# Tuning a minibinder against an anti-sigma factor antagonist

The target is a bacterial anti-sigma factor antagonist.

Target sequence: MKLNIKNEEGIVSITIEGNLVGSDNNELNTELQKIIDSGMVKLIVNMKNVAQLDSFALGILATSGSEIESRNGKLKFAELQPFVATLFKMMRMNDLFDIYDTYEEALDSFKK

Starting binder, 63 residues: MTLEELFDKYLSEAARMVENGEAEDEADVEELVARAVRDLEEEGYSPSDIHQLVSALRYIASR

Predicted starting complex, target first:
Amino acid sequence: MKLNIKNEEGIVSITIEGNLVGSDNNELNTELQKIIDSGMVKLIVNMKNVAQLDSFALGILATSGSEIESRNGKLKFAELQPFVATLFKMMRMNDLFDIYDTYEEALDSFKK
Amino acid sequence: MTLEELFDKYLSEAARMVENGEAEDEADVEELVARAVRDLEEEGYSPSDIHQLVSALRYIASR
């Protein structure tokens, strides 16, 4: 699993390359915490290349989202594959997070 | 149970409580949290793991 991280005018975009299962989740958690600790609270997770994630990964995303919101930020998701989109609906993640069909829509949502 | 299995168990239950309207009662949410804490402590998982699950449970239940 690889993470590509980009900062464009205070909006941090994380593109995940691979599945969020097992020990790979530790790297995601570490990178999310670094971003949050640095004070960046406008985050987009681009999941176009993620076919699977486990429940520990969902926990990381939920906890990170909660922390970001406590700092008046937002964690947003873009380009969910069909299986991942179904899992997000089953776990009520659609109620917690703004989810966009395209990265560009997610980016535009932060630009008021 | 593994950490992933416990996360699956409790996150799924939180999601079901929200769907059924049960998460509106703080006492029911606190009971879920208490059960999750007890299970993770009994299996010997770290305080960090417990905090992560509890934070996720409360966040999901807030909706």

Nothing here is measured experimentally: all structures and binding effects are computational predictions.

## The first helix and the target's Asp54–Leu58 stretch

The binder's Leu11, in its first helix, rests against the target's Leu58. What is the expected effect of L11P? Predicted binding drops sharply, and the binder has no reliable placement. Proline probably distorts the helix as well as removing leucine's nonpolar reach.

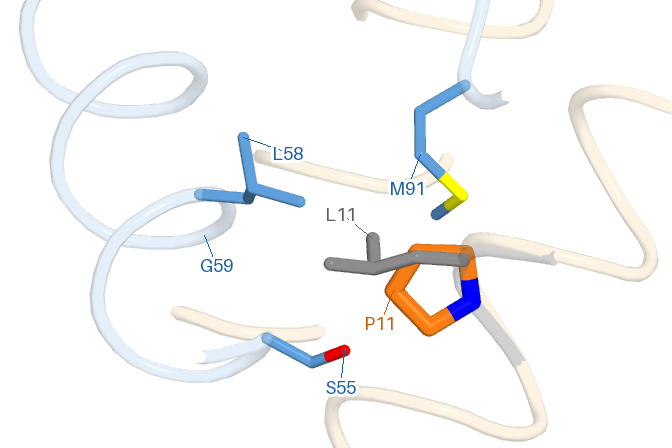
L11P overlaid on the parent's pose near target Ser55, Leu58, Gly59 and Met91, with the old side chain gray, the new one orange and target residues blue. Throughout, dashed lines are the polar contacts of just the one model drawn; the discussion ignores those that don't recur across predictions.

The next step pairs L11A with D8E, where the binder's Asp8 touches and hydrogen-bonds to the target's Ser55. Does this variant outperform the parent sequence? No, it is predicted to do far worse, with no convincing docked arrangement. Alanine may be too short or glutamate too long; the pair cannot tell us which.

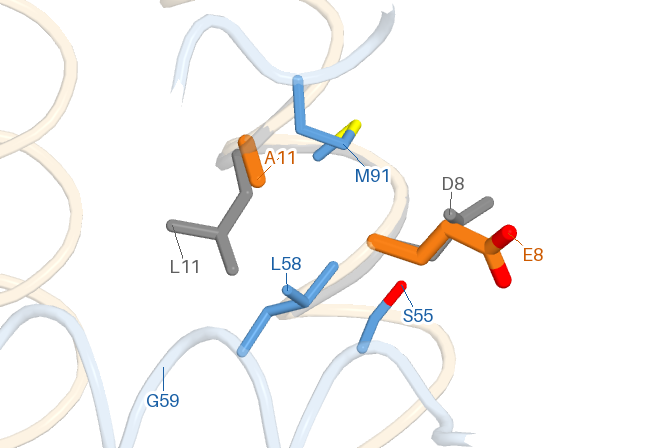
D8E and L11A overlaid on the parent's pose beside target Ser55, Leu58, Gly59 and Met91.

The binder's Glu4 lies against the target's Asp54 and hydrogen-bonds to the backbone of target Ser55. Does E4N strengthen or weaken binding? It is predicted to strengthen it. Asn4 keeps both contacts and adds a hydrogen bond to the backbone of target Phe56. A neutral amide probably also eases repulsion from Asp54. E4N joins the parent sequence.

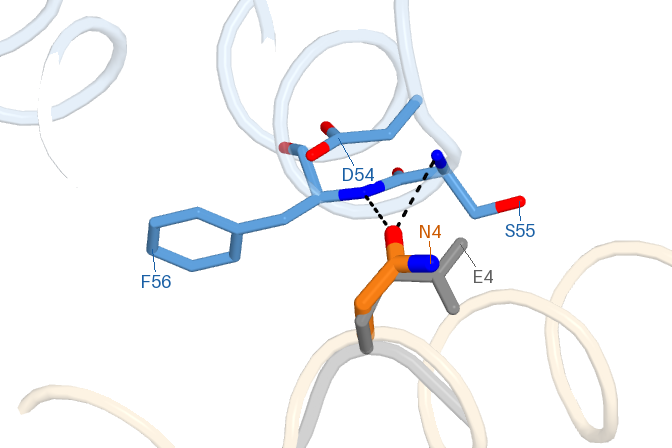
E4N with target Asp54, Ser55 and Phe56.

## The third helix at the target's Thr63

The binder's own Ser55 leans on the target's Thr63. Should S55T keep, gain or lose binding? The model predicts a gain, and the mutation is carried forward. Thr55 touches the same residue, while binder Ala56 loses a backbone hydrogen bond to it. The extra methyl group may fit more snugly, but the contacts do not explain the gain.

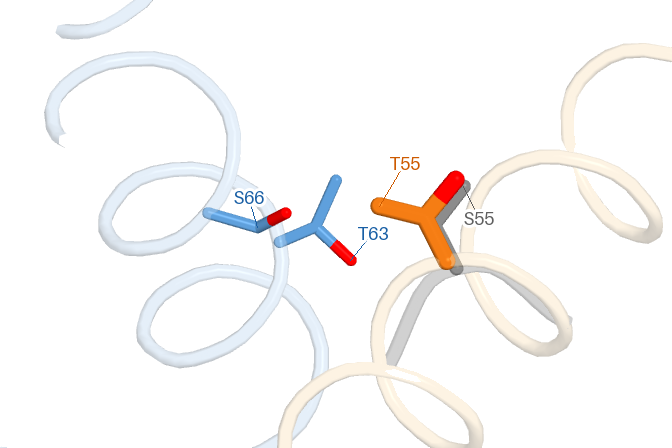
S55T with target Thr63 and Ser66.

## Around the target's Phe56 and Leu58

The binder's Phe7 covers the target's Ser55, Phe56 and Gly59. What should we expect from F7E? Much weaker predicted binding, with no trustworthy pose. Glycine leaves room that a broad ring can fill, and a charged carboxylate is probably a poor substitute.

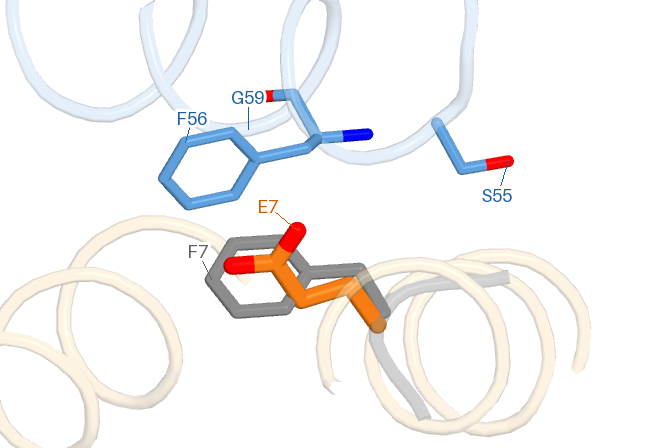
F7E overlaid on the parent's pose near target Ser55, Phe56 and Gly59.

Return to binder Leu11 and its contact with target Leu58. Does L11E outperform the parent sequence? No, its computed binding is far poorer, and its placement is uncertain. Glutamate suits helices, so the likely problem is a charge set against a nonpolar surface.

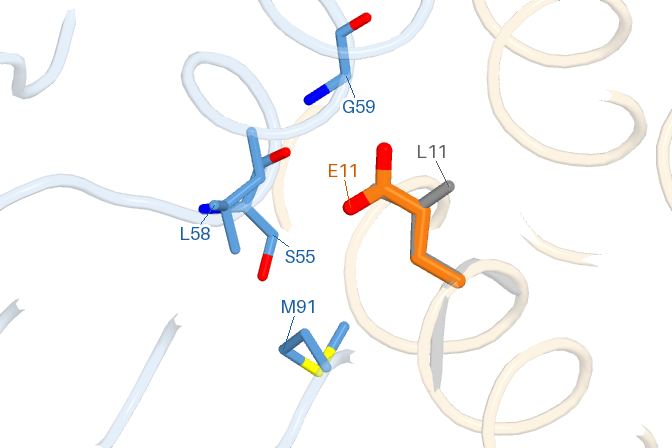
L11E overlaid on the parent's pose near target Ser55, Leu58, Gly59 and Met91.

The binder's Leu3 touches target Phe56. So does its third-helix Gln52, which also meets Ile60 and Thr63, making a backbone hydrogen bond with the latter. Do L3P and Q52S together strengthen or weaken binding? They are predicted to weaken it greatly, leaving no dependable pose. Both probably uncover Phe56, though their shares cannot be separated.

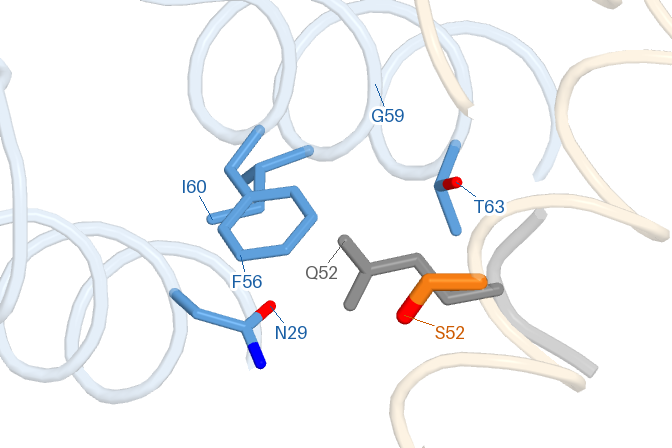
Q52S with target Asn29, Phe56, Gly59, Ile60 and Thr63.

Now L3S changes that same Phe56 contact, alongside S12D at a binder serine that only grazes target Met91. Is binding kept, gained or lost? A large loss is predicted, again without a settled pose. Both steps that replace Leu3 fare badly, suggesting that it matters, but neither isolates it.

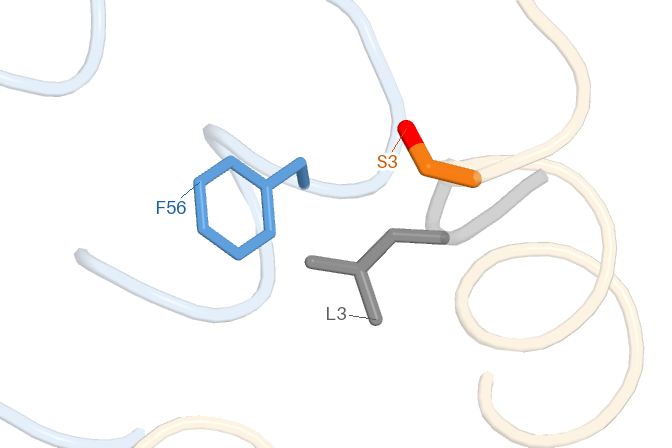
L3S overlaid on the parent's pose beside target Phe56.

## The target's Met91 and Leu96 surfaces

What is the expected effect of S12L alone, at the binder's light contact with target Met91? It is expected to diminish binding. Binder Leu12 and Leu11 both now press on Met91, but the distant binder Arg63 loses its salt bridge to target Glu69 and its contact with Leu96. The added bulk may shift the binder, costing more than it brings.

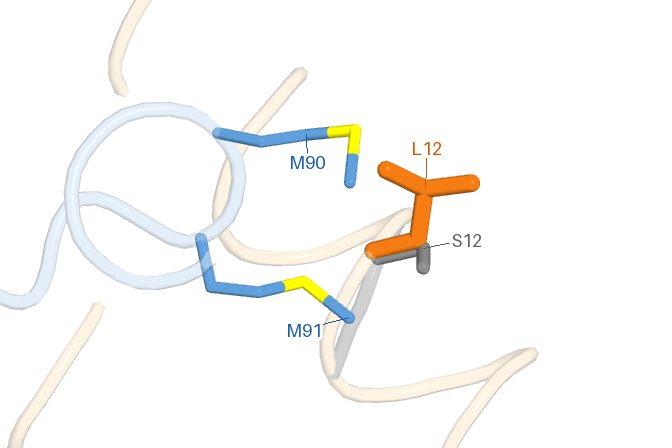
S12L with target Met90 and Met91.

The binder's Tyr59, in the third helix, spreads across target Ala62, Gly65, Ser66, Glu69, Leu96 and Phe97, and hydrogen-bonds to Glu69. Does Y59M outperform the parent sequence? No, it is predicted to underperform. Methionine reaches only Ser66, Leu96 and Phe97. Binder Ala56 gains contact with target Gly59, but binder Leu11 leaves Leu58, and Arg63 lets go of Glu69 and Leu96. A slender chain apparently cannot cover the ring's footprint.

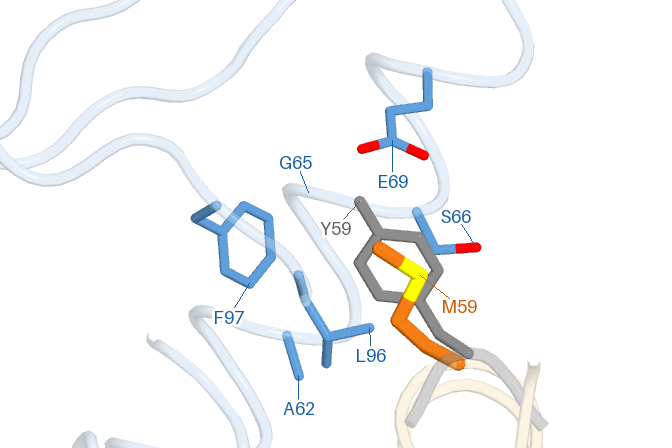
Y59M with target Ala62, Gly65, Ser66, Glu69, Leu96 and Phe97.

## Along the first helix

Consider L11V, again at the binder's contact with target Leu58. Does it strengthen or weaken binding? It is predicted to weaken it severely, and no credible pose emerges. Valine is nonpolar but shorter and less comfortable in a helix. Together with proline and glutamate, it suggests that this site needs leucine's length and shape as well as its oiliness.

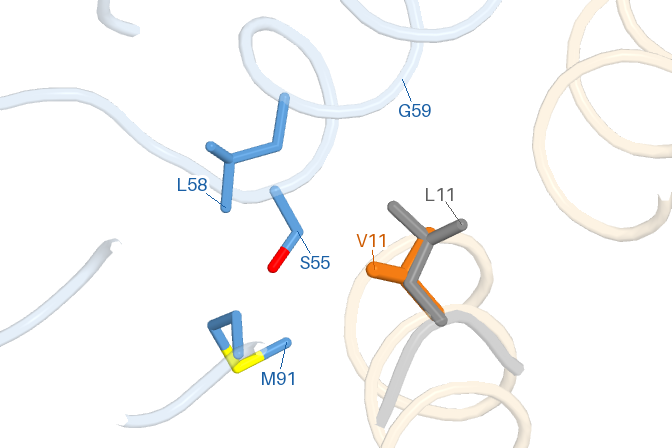
L11V with target Ser55, Leu58, Gly59 and Met91.

F7G replaces the binder ring lying over target Ser55, Phe56 and Gly59. Do we keep, gain or lose binding? We likely lose a great deal, and the model cannot place the binder with confidence. Glycine adds no charge, so losing the ring is the probable common thread with F7E, though glycine may also loosen the helix.

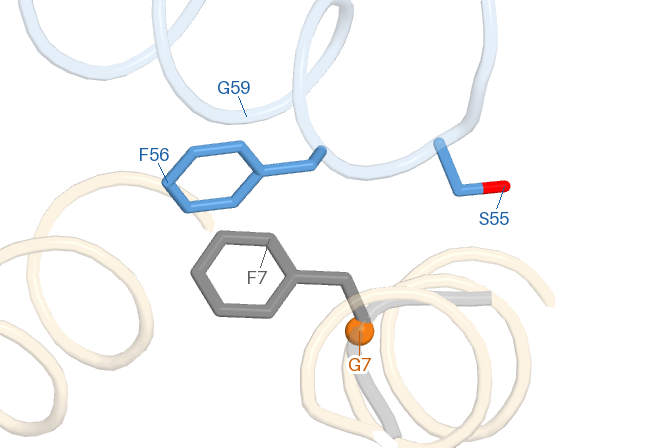
F7G overlaid on the parent's pose near target Ser55, Phe56 and Gly59.

Binder Asn4 touches target Asp54 and bonds to the Ser55 and Phe56 backbone, while binder Glu19 just brushes target Arg92. What should N4Y with E19R do? The pair is expected to diminish binding. Tyr4 gives up those bonds for one to the backbone of target Gly22, touching Gly22 and Phe56, and Arg19 only skims Met90.

Elsewhere, binder Gln52 bonds to target Asn29 but leaves Phe56, and binder Ala56 engages Gly59 and Thr63. Binder Leu11 and Ala15 lose Leu58 and Arg92, respectively. The first helix seems to be displaced, although neither mutation can be blamed alone.

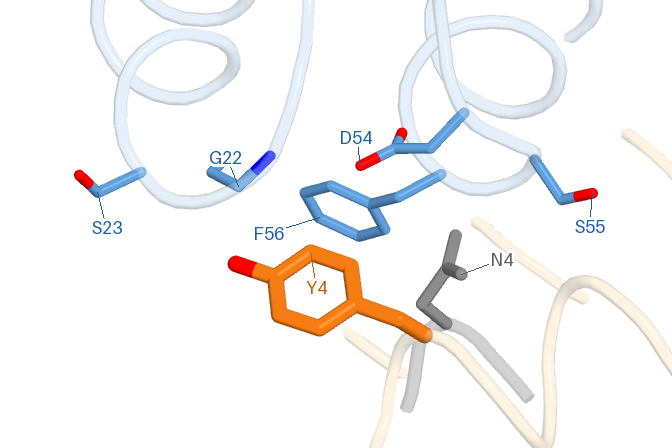
N4Y with target Gly22, Ser23, Asp54, Ser55 and Phe56.

## Along the third helix and its tail

Binder Gln52 meets target Phe56, Ile60 and Thr63, and binder Tyr59 spans the patch from Ala62 to Phe97, bonding to Glu69. Does Q52I with Y59F outperform the parent sequence? Yes, by a wide predicted margin, and both mutations are carried forward.

Ile52 touches target Phe56, Gly59 and Ile60 and keeps the backbone hydrogen bond with Thr63. Phe59 retains tyrosine's whole footprint without the Glu69 bond. Binder Ala56 regains its Gly59 contact and Thr63 backbone bond. Closer nonpolar packing is a plausible reason, but the credit belongs to the pair.

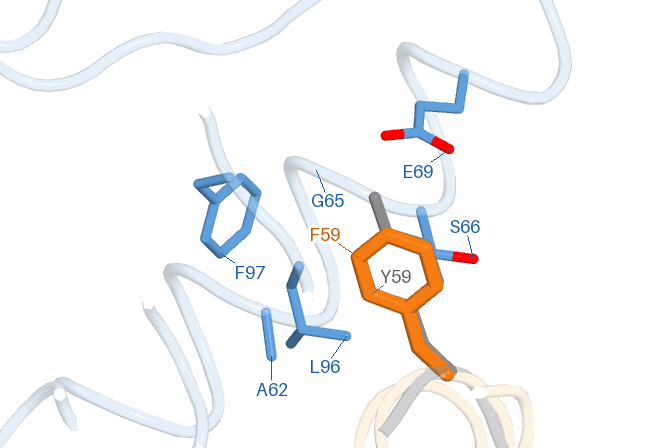
Y59F with target Ala62, Gly65, Ser66, Glu69, Leu96 and Phe97.

Binder His51 hydrogen-bonds to target Glu67, and the binder's terminal Arg63 forms a salt bridge with Glu69 while touching Asp95 and Leu96. Do H51R and R63H strengthen or weaken binding? Neither; predicted binding stays about the same, and the parent sequence stands. Arg51 makes a salt bridge with Glu67, while His63 keeps only Leu96. One bridge may simply offset the other.

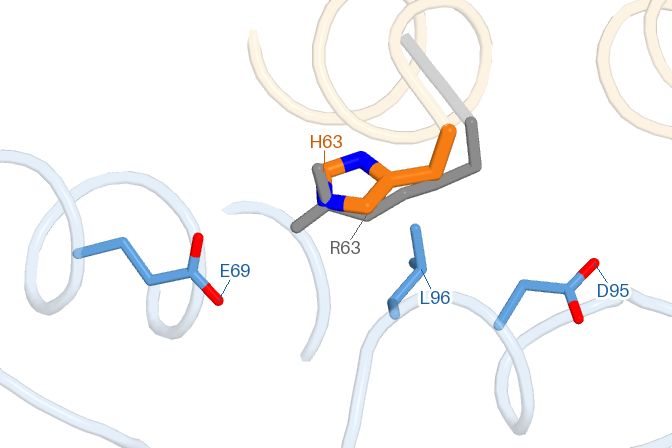
R63H with target Glu69, Asp95 and Leu96.

Binder Ser48, in the third helix, has no stable contact with the target. Does S48E keep, gain or lose binding? It is predicted to keep it about level, and is not adopted. Glu48 hydrogen-bonds to target Asn29, but a bond at the rim probably does little more than replace one to water.

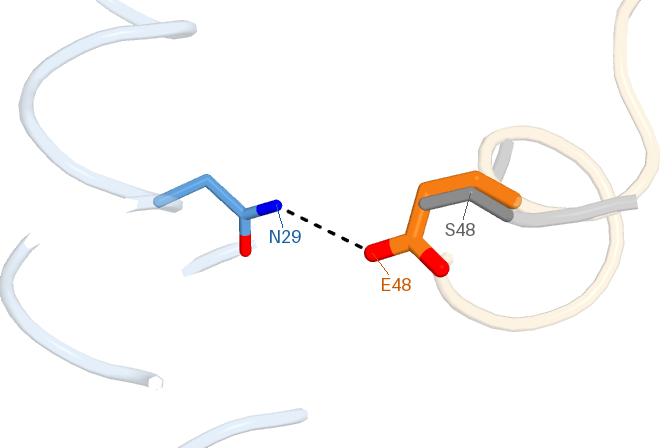
S48E with target Asn29.

## What this target wants

The best design carries E4N, Q52I, S55T and Y59F. It is predicted to bind far better than the starting binder, through a confidently modelled interface.

Its sequence: MTLNELFDKYLSEAARMVENGEAEDEADVEELVARAVRDLEEEGYSPSDIHILVTALRFIASR

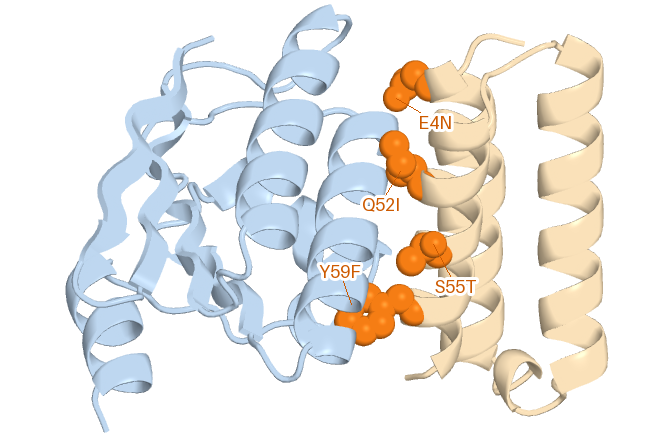
The whole final complex, with the target pale blue, the binder pale orange and side chains that differ from the start as orange spheres.

On the binder's first helix, the predictions favor a large ring at position 7 over target Phe56 and Gly59, and leucine at 11 against Leu58. Leucine at 3 probably helps cover Phe56. Position 4 suits a short, neutral amide that bonds to the target backbone beside Asp54.

On the third helix, they favor threonine at 55 against target Thr63, and isoleucine at 52 by Phe56 and Ile60 together with phenylalanine at 59 by Leu96 and Phe97. That aromatic ring appears to matter more than a hydroxyl on it.

They argue against charged or smaller residues at binder positions 7 and 11, proline within the first helix, a bulky leucine at 12 and methionine at 59. Adding or trading polar contacts at the rim brings little predicted benefit.